# Side-chain replacements in a minibinder against a DUF6794 protein

The target was a DUF6794 domain-containing protein from Chlorobiaceae.

Target sequence: MTDISIWPKTINEAVELMIDTMSEIDKKEILNTKKEELYRFNYSLGMLISGWFGLYNGNKTLLEACANTRNSEIERLLFLNDPEEASSIILEAIWKHLQTEMRVPA

Starting minibinder sequence: SKKRKKLKKARKKIKKNIDLLKKMPEDRKEIFEENVEIVKELVGEDDPDYKELMDSKNEVKKSGGNLHHVRRFAKLAYLYFEVKLK

This is the structural model for those sequences.
Amino acid sequence: MTDISIWPKTINEAVELMIDTMSEIDKKEILNTKKEELYRFNYSLGMLISGWFGLYNGNKTLLEACANTRNSEIERLLFLNDPEEASSIILEAIWKHLQTEMRVPA
Amino acid sequence: SKKRKKLKKARKKIKKNIDLLKKMPEDRKEIFEENVEIVKELVGEDDPDYKELMDSKNEVKKSGGNLHHVRRFAKLAYLYFEVKLK
């Protein structure tokens, strides 16, 4: 029996888990990265996301959540079937969360 | 059927190119340009998937040809032809 019950099932759950584990230094590094440059983290934070959340090991619910962010059939098929691509969706969601959480009021 | 044969050739070539990107990532610029030409030839601007393919192409340009984005474009193009051939 796989231990899939401990994996996040939604993008928001995955983001919360990652935020809880990231150091302040790592959070600031992501925060200070342009959206277009987030791919730089694919083989660091992205690999942690895909490994820890079982994207290669049967977390279909999370893969479906990633696919459901898209309306086109070819994008949905991409994110449903490619854990590397799905982890990039979660990475972007982390980035967006940090923009709102760590933004300094005027 | 002539159109279907062109679609099959495109799918096969793009599949080969996805494999080449794994084996020969230093050739990614030439592989990207080839895949762009295949898409331009066979995907019309009125196709509902055209925007998604062009958005992915533009992400390659924004990243300066980053391998991740080049691989994503190839995967999307492959899936386009897979869907069209069903």
């Amino acid at each position: 029996m796989t231990d899939i019950s401990i994996w996040p099932k939604t993008i928001n759950e995955a983001v919360e888990l990652m935020i809880d584990t990231m150091s302040e230094i790592d959070k600031k590094e992501i925060l200070n990265t342009k959206k277009e440059e987030l791919y730089r983290f694919n083989y660091s934070l992205g690999m942690l996301i895909s490994g820890w959340f079982g994207l290669y090991n049967g977390n279909k619910t999370l893969l479906e959540a990633c696919a459901n962010t898209r309306n086109s059939e070819i994008e949905r098929l991409l994110f449903l079937n490619d854990p590397e691509e799905a982890s990039s969706i979660i990475l972007e969601a982390i980035w967006k969360h940090l923009q709102t959480e760590m933004r300094v009021p005027a | 059927s002539k159109k279907r044969k062109k679609l099959k050739k495109a799918r096969k070539k793009i599949k080969k190119n996805i494999d080449l990107l794994k084996k020969m990532p230093e050739d990614r610029k030439e592989i990207f340009e080839e895949n762009v030409e295949i898409v331009k030839e066979l995907v019309g601007e009125d196709d509902p998937d055209y925007k998604e393919l062009m958005d992915s192409k533009n992400e390659v340009k924004k990243s300066g040809g980053n391998l991740h984005h080049v691989r994503r474009f190839a995967k999307l193009a492959y899936l386009y032809f897979e869907v069209k051939l069903k």

Binding was never measured; all structures and outcomes described here came from computational prediction.

## 1. E52Q+L79F

For the E52Q+L79F variant, predicted affinity fell sharply relative to the starting sequence, which remained the working design. E52, on binder helix 3, had lain against target S72 and E75, close to the like charge of E75. Glutamine removed that charge and touched target S72 and I74 instead. On binder helix 4, F79 met the same hydrophobic target residues as leucine had: I74, L77 and L78. The rigid ring may have fitted them less well, but the two replacements could not be judged separately.

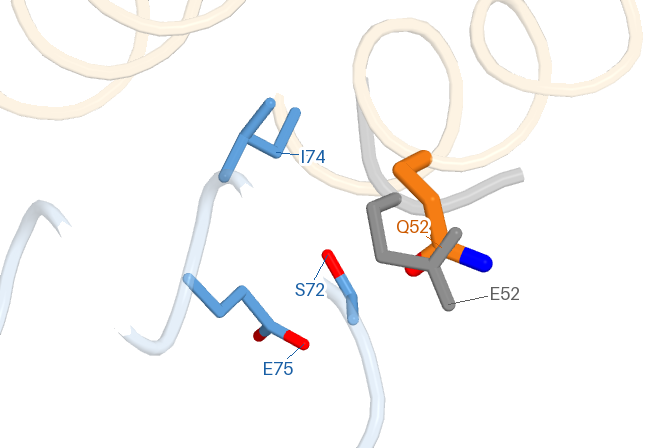
E52Q beside target S72, I74 and E75, with the old side chain in gray, the new one in orange and the target's residues in blue. Here and below, any dashes link polar atoms that lie close in one sampled model; the text goes by what most predictions agree on, which may be fewer bonds.

## 2. E59M

With E59M, modelled recognition of the target continued essentially unaltered. The glutamate, on binder helix 3, had no consistent partner, whereas methionine reached target E36. A nonpolar side chain probably had little to gain beside an acidic one, and the replacement was not kept.

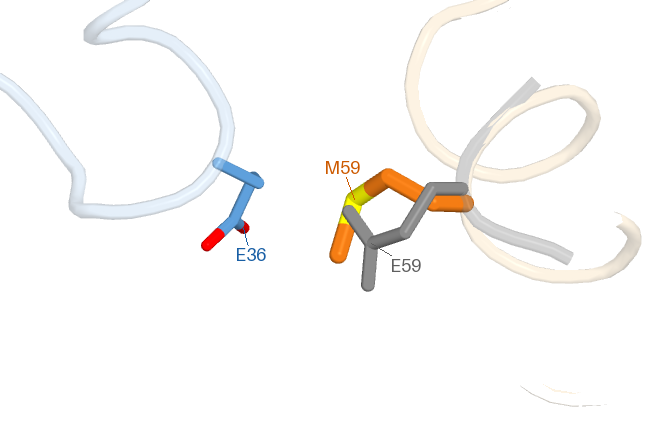
E59M with target E36.

## 3. L53F

The computed affinity of the L53F variant came out far behind that of the working design. L53, on binder helix 3, had rested against target I74, as did binder D49, L76 and L79. The variant could not be placed reliably on the target, so its contacts were unknown. Plausibly, the crowded space around target I74 suited the shape of leucine and could not take a ring. Leucine stayed.

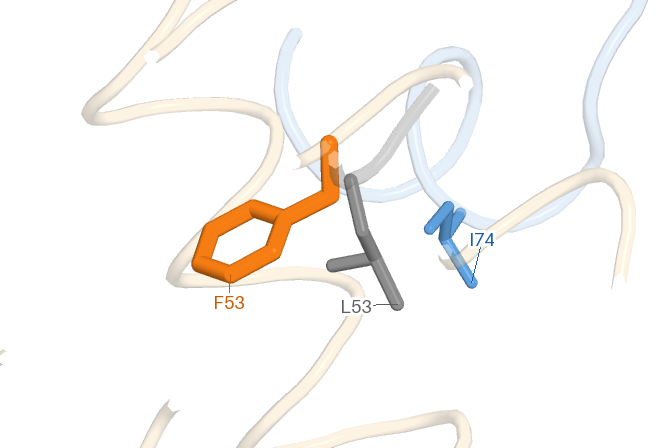
L53F near target I74, with the variant laid onto the earlier design's pose.

## 4. R72K+Y80F

R72K+Y80F greatly weakened predicted binding and was set aside. R72, on binder helix 4, had lain along target L78 and F79, formed a salt bridge with E85 and hydrogen-bonded to S88. Binder Y80, on the same helix, had only grazed target I74.

No dependable binding arrangement emerged for the variant. Lysine kept the charge but lacked arginine's broad, hydrogen-bonding guanidinium group, while phenylalanine lacked tyrosine's hydroxyl. Either loss could have mattered.

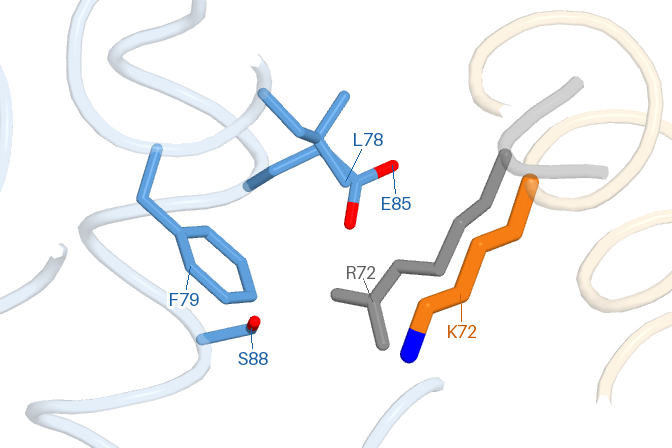
R72K with target L78, F79, E85 and S88.

## 5. H69I

For the H69I variant, predicted affinity stayed about level with the working design. The histidine, on binder helix 4, had only brushed target Y39, and isoleucine made fuller contact with it. An aliphatic group is a reasonable partner for a tyrosine ring, but this contact brought no evident benefit, and H69 was retained.

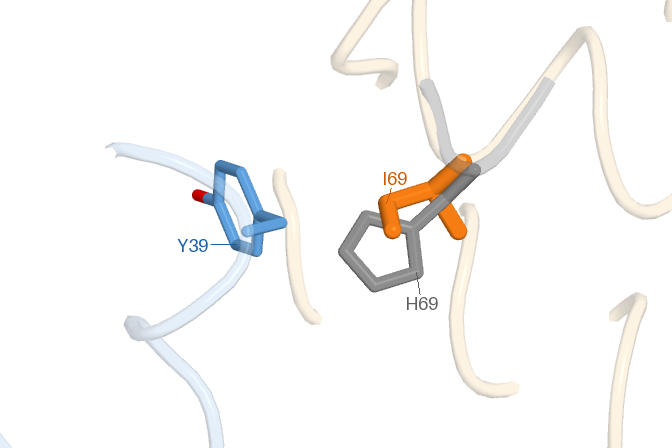
H69I with target Y39.

## 6. N66F+Y80M

When N66F+Y80M was made, modelled recognition deteriorated severely, and the pair was dropped. N66, in the binder loop before helix 4, had touched target Y39, while binder Y80 had been at the fringe of target I74. The variant's position on the target was too uncertain to show new contacts. A bulky hydrophobic group in the loop or the loss of the tyrosine could each have been responsible.

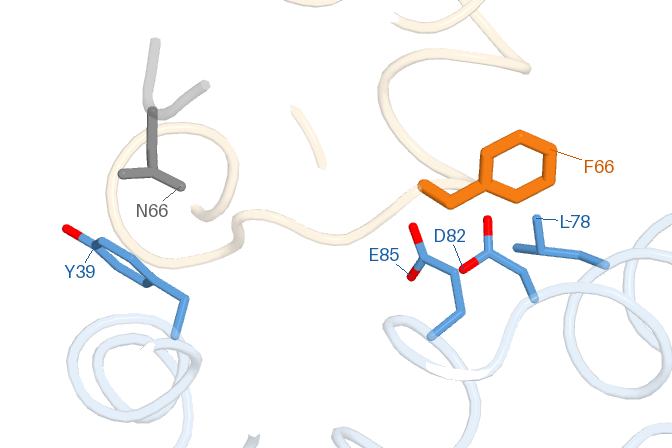
N66F near target Y39, L78, D82 and E85, with the variant laid onto the earlier design's pose.

## 7. L76W+L79F

Set against the working design, the L76W+L79F variant came out behind in computed affinity. On binder helix 4, W76 retained leucine's contacts with target I74, E75 and L78. F79 kept target L77 and L78 but exchanged I74 for N81.

The neighbours shifted as well. Binder E52 lost target S72 and E75, and binder L53 lost target I74. Binder Y80 closed in on I74, and binder R71 gained a hydrogen bond to target Y43. The two larger rings may have pushed helix 3 away from the hydrophobic patch. Both leucines were kept.

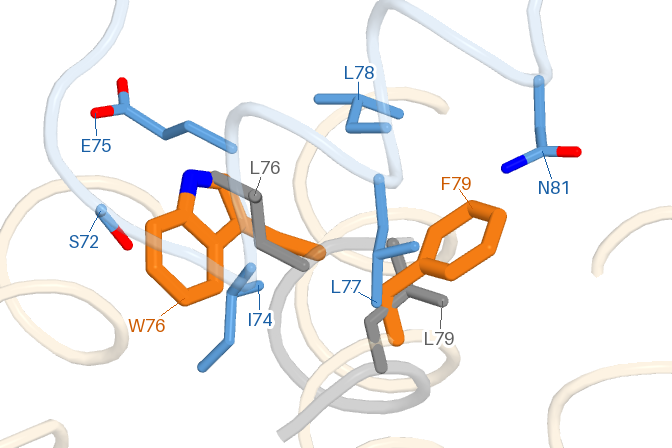
L76W+L79F with target S72, I74, E75, L77, L78 and N81.

## 8. D49A+L53I

D49A+L53I weakened predicted binding by a wide margin and was not adopted. Both positions, on binder helix 3, had touched target I74. The short alanine scarcely reached it, although isoleucine stayed in contact. Elsewhere, binder E52 lost target E75 and binder V83 lost target E73.

Shortening one side chain and moving the branch point of the other may have loosened the fit around target I74. Together with L53F, this suggested that hydrophobicity alone was insufficient at position 53, though D49A could also have caused the decline.

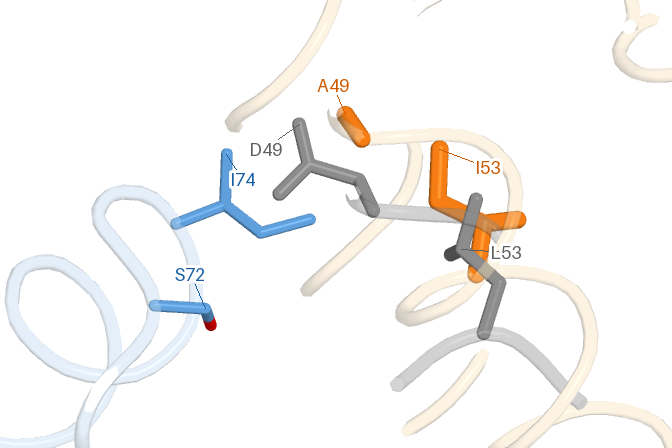
D49A+L53I with target S72 and I74.

## 9. Y80I

For the Y80I variant, predicted affinity dropped far below the working design, and no trustworthy complex was obtained. Binder Y80 had made only a glancing contact with target I74, so its contacts did not explain the result. The tyrosine may have supported the binder's own fold, and it was retained. This single replacement also raised the possibility that losing Y80 had contributed to the declines in variants 4 and 6.

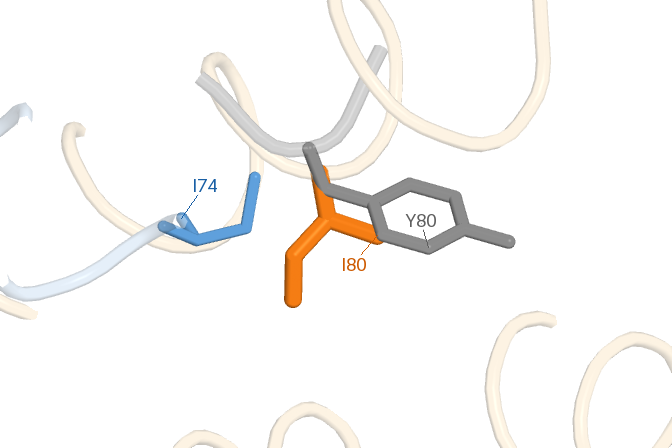
Y80I with target I74.

## 10. E52Q+S63E

With E52Q+S63E, modelled recognition continued much as before, and the working design stood. Binder Q52 kept target S72 but no longer touched E75. Position 63, on binder helix 3, went from having no regular partner to touching target E36, while binder R72 lost target F79.

One pairing of like charges had been removed and another possibly introduced, so the effects may have cancelled. The tolerance of E52Q here pointed toward L79F as the likelier problem in variant 1, without isolating it.

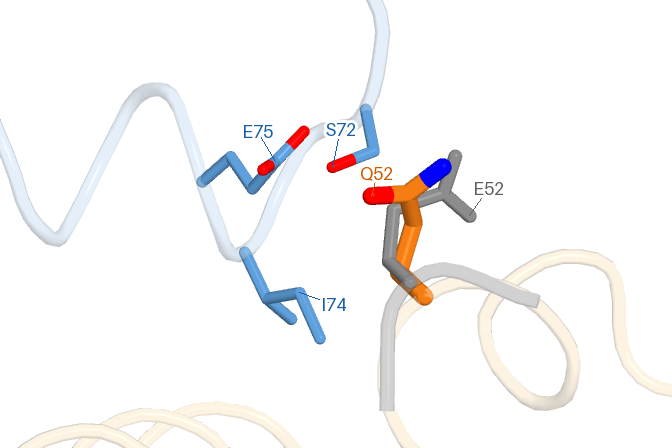
E52Q with target S72, I74 and E75.

## 11. L76I

The computed affinity of the L76I variant came out behind the working design. Binder I76 still met target I74 and L78 but no longer E75. Binder L53 lost target I74, and binder R72 lost target L78 and F79. Some contacts appeared in exchange: binder E52 and R71 hydrogen-bonded to target S72 and Y43, respectively, and binder Y80 settled against target I74.

Isoleucine matches leucine in size but branches nearer the backbone. That difference probably disturbed the surrounding fit more than the new contacts could repay, and L76 stayed.

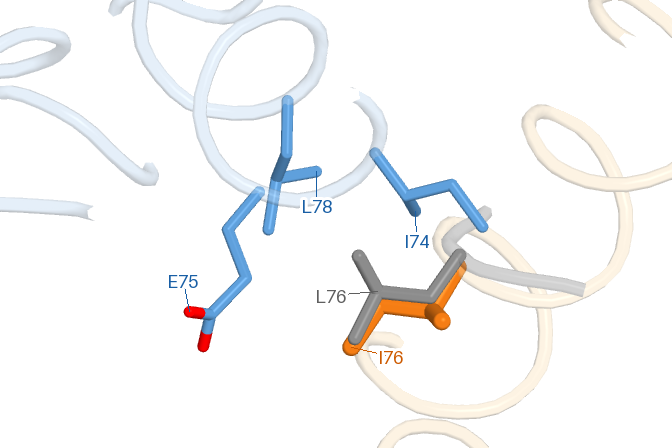
L76I with target I74, E75 and L78.

## 12. K75R

K75R drastically weakened predicted binding. K75, on binder helix 4, had lain against target L78 and formed salt bridges with D82 and E85. The arginine variant had no well-defined placement, despite keeping the positive charge. The compact tip of lysine may have fitted between these acidic groups in a way that guanidinium could not. Lysine was kept.

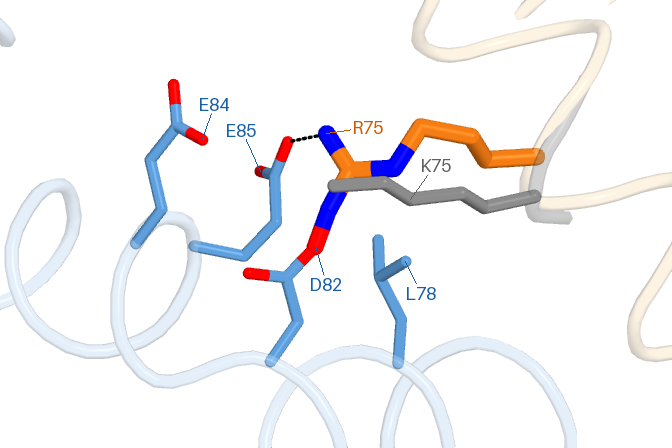
K75R with target L78, D82, E84 and E85.

## 13. N66R+H68L

For the N66R+H68L variant, predicted affinity stayed roughly level. Binder R66 kept the loop's contact with target Y39 and added a hydrogen bond to it. H68, on binder helix 4, had touched target Y39 and hydrogen-bonded to N42. Leucine gave up that bond but still touched both residues and reached target Y43. Binder R72 lost target F79.

Gains and losses apparently balanced, suggesting that the histidine's hydrogen bond was replaceable. Neither replacement was carried forward.

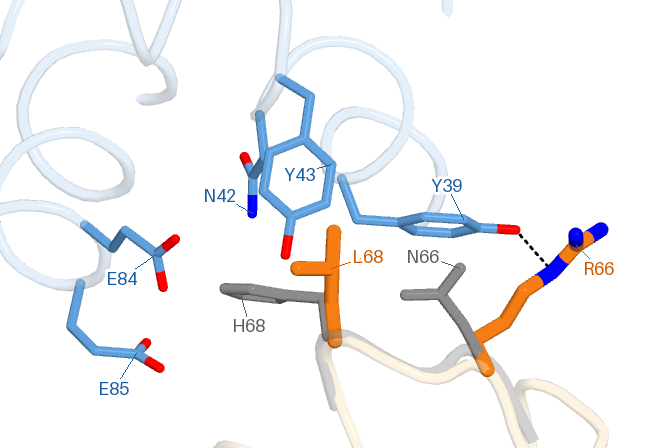
N66R+H68L with target Y39, N42, Y43, E84 and E85.

## 14. N66D+H68F

When N66D+H68F was made, modelled recognition improved greatly, and this variant became the working design. Binder D66 touched target Y39, as asparagine had. F68 gave up histidine's contact with target Y39 and its hydrogen bond to N42, but lay against target N42, Y43, E84, E85 and S88. Binder R71 also gained a hydrogen bond to target Y43.

The phenyl ring thus spanned two stretches of the target chain, which L68 had not done. That broader fit was a plausible source of the gain. However, aspartate can stabilize the start of a helix, and the contribution of D66 was not separated from that of F68.

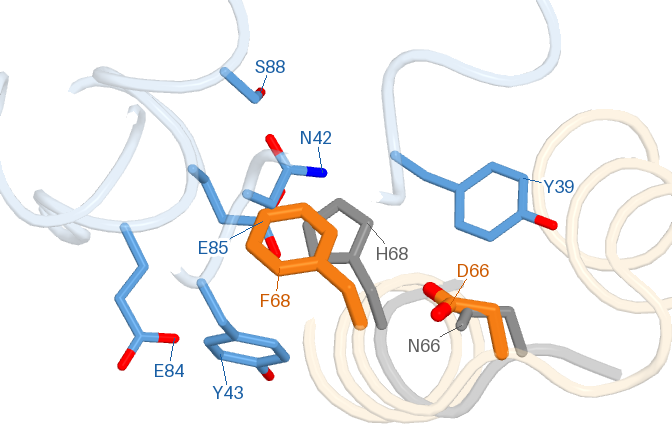
N66D+H68F with target Y39, N42, Y43, E84, E85 and S88.

## 15. H69L

The computed affinity of the H69L variant came out ahead of the new working design, and the replacement was carried forward. Binder H69 had by now been in full contact with target Y39, and leucine preserved that contact. Binder L67 gained target Y43, while binder R72 lost target L78.

Leucine may have offered the tyrosine a better nonpolar surface while favoring the helix. The earlier H69I had been neutral, but it differed in both branching and background, lacking D66 and F68. Either difference could have accounted for the contrast.

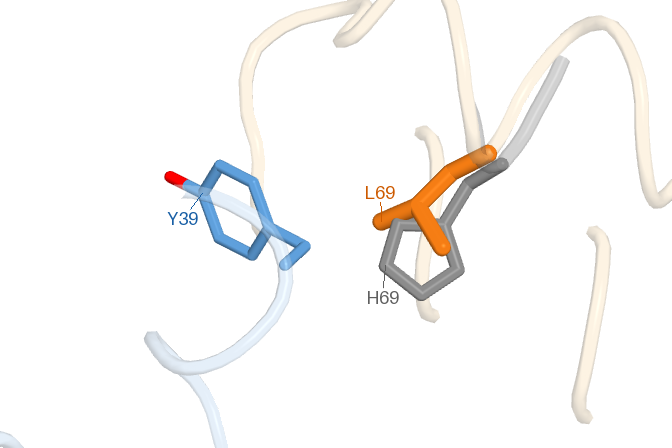
H69L with target Y39.

## 16. D66S+L76F

D66S+L76F weakened predicted binding relative to the working design and was not kept. Binder S66 still touched target Y39, and F76 still met target I74, E75 and L78. Farther away, binder L67 lost target Y43, and binder K86, in the terminal loop, lost a salt bridge to target E73.

Losses at both ends of helix 4 suggested a small shift in its seating. This agreed with the earlier declines when L76 was replaced, although D66S could have contributed.

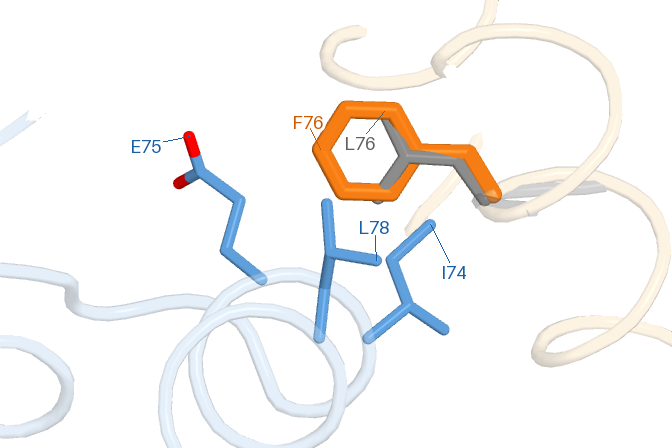
D66S+L76F with target I74, E75 and L78.

## The final design

The best design overall carried N66D+H68F+H69L. Its interface was modelled with confidence, and its predicted binding was far stronger than that of the starting sequence.

Final sequence: SKKRKKLKKARKKIKKNIDLLKKMPEDRKEIFEENVEIVKELVGEDDPDYKELMDSKNEVKKSGGDLFLVRRFAKLAYLYFEVKLK

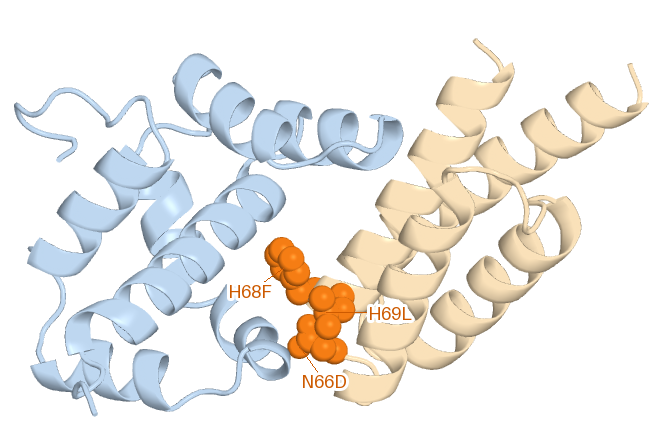
The whole final complex, with the target in pale blue, the binder in pale orange and the side chains that differ from the start as orange spheres.

## What the predictions favored

Binder helix 4 carried most of the interface. Against the hydrophobic patch of target I74, L77 and L78, the predictions favored leucines at binder positions 76 and 79, with L53 and D49 from helix 3 also covering I74. Every variant that put an aromatic ring or isoleucine in place of these leucines fared worse, although only L53F and L76I were tested alone.

Opposite target D82, E84 and E85, the favored design presented positive side chains at binder R71, R72 and K75, with K86 meeting target E73. Charge alone did not suffice at position 75, where lysine was strongly preferred to arginine. R72 was also best left in place, on less direct evidence.

The predicted gains came around target Y39 and Y43. There the preferred combination was aspartate at binder position 66, phenylalanine at 68 reaching across to target E84, E85 and S88, and leucine at 69 against target Y39. Added contacts with target E36 brought no evident benefit. Finally, the predictions argued against replacing binder Y80, even though it made little contact with the target.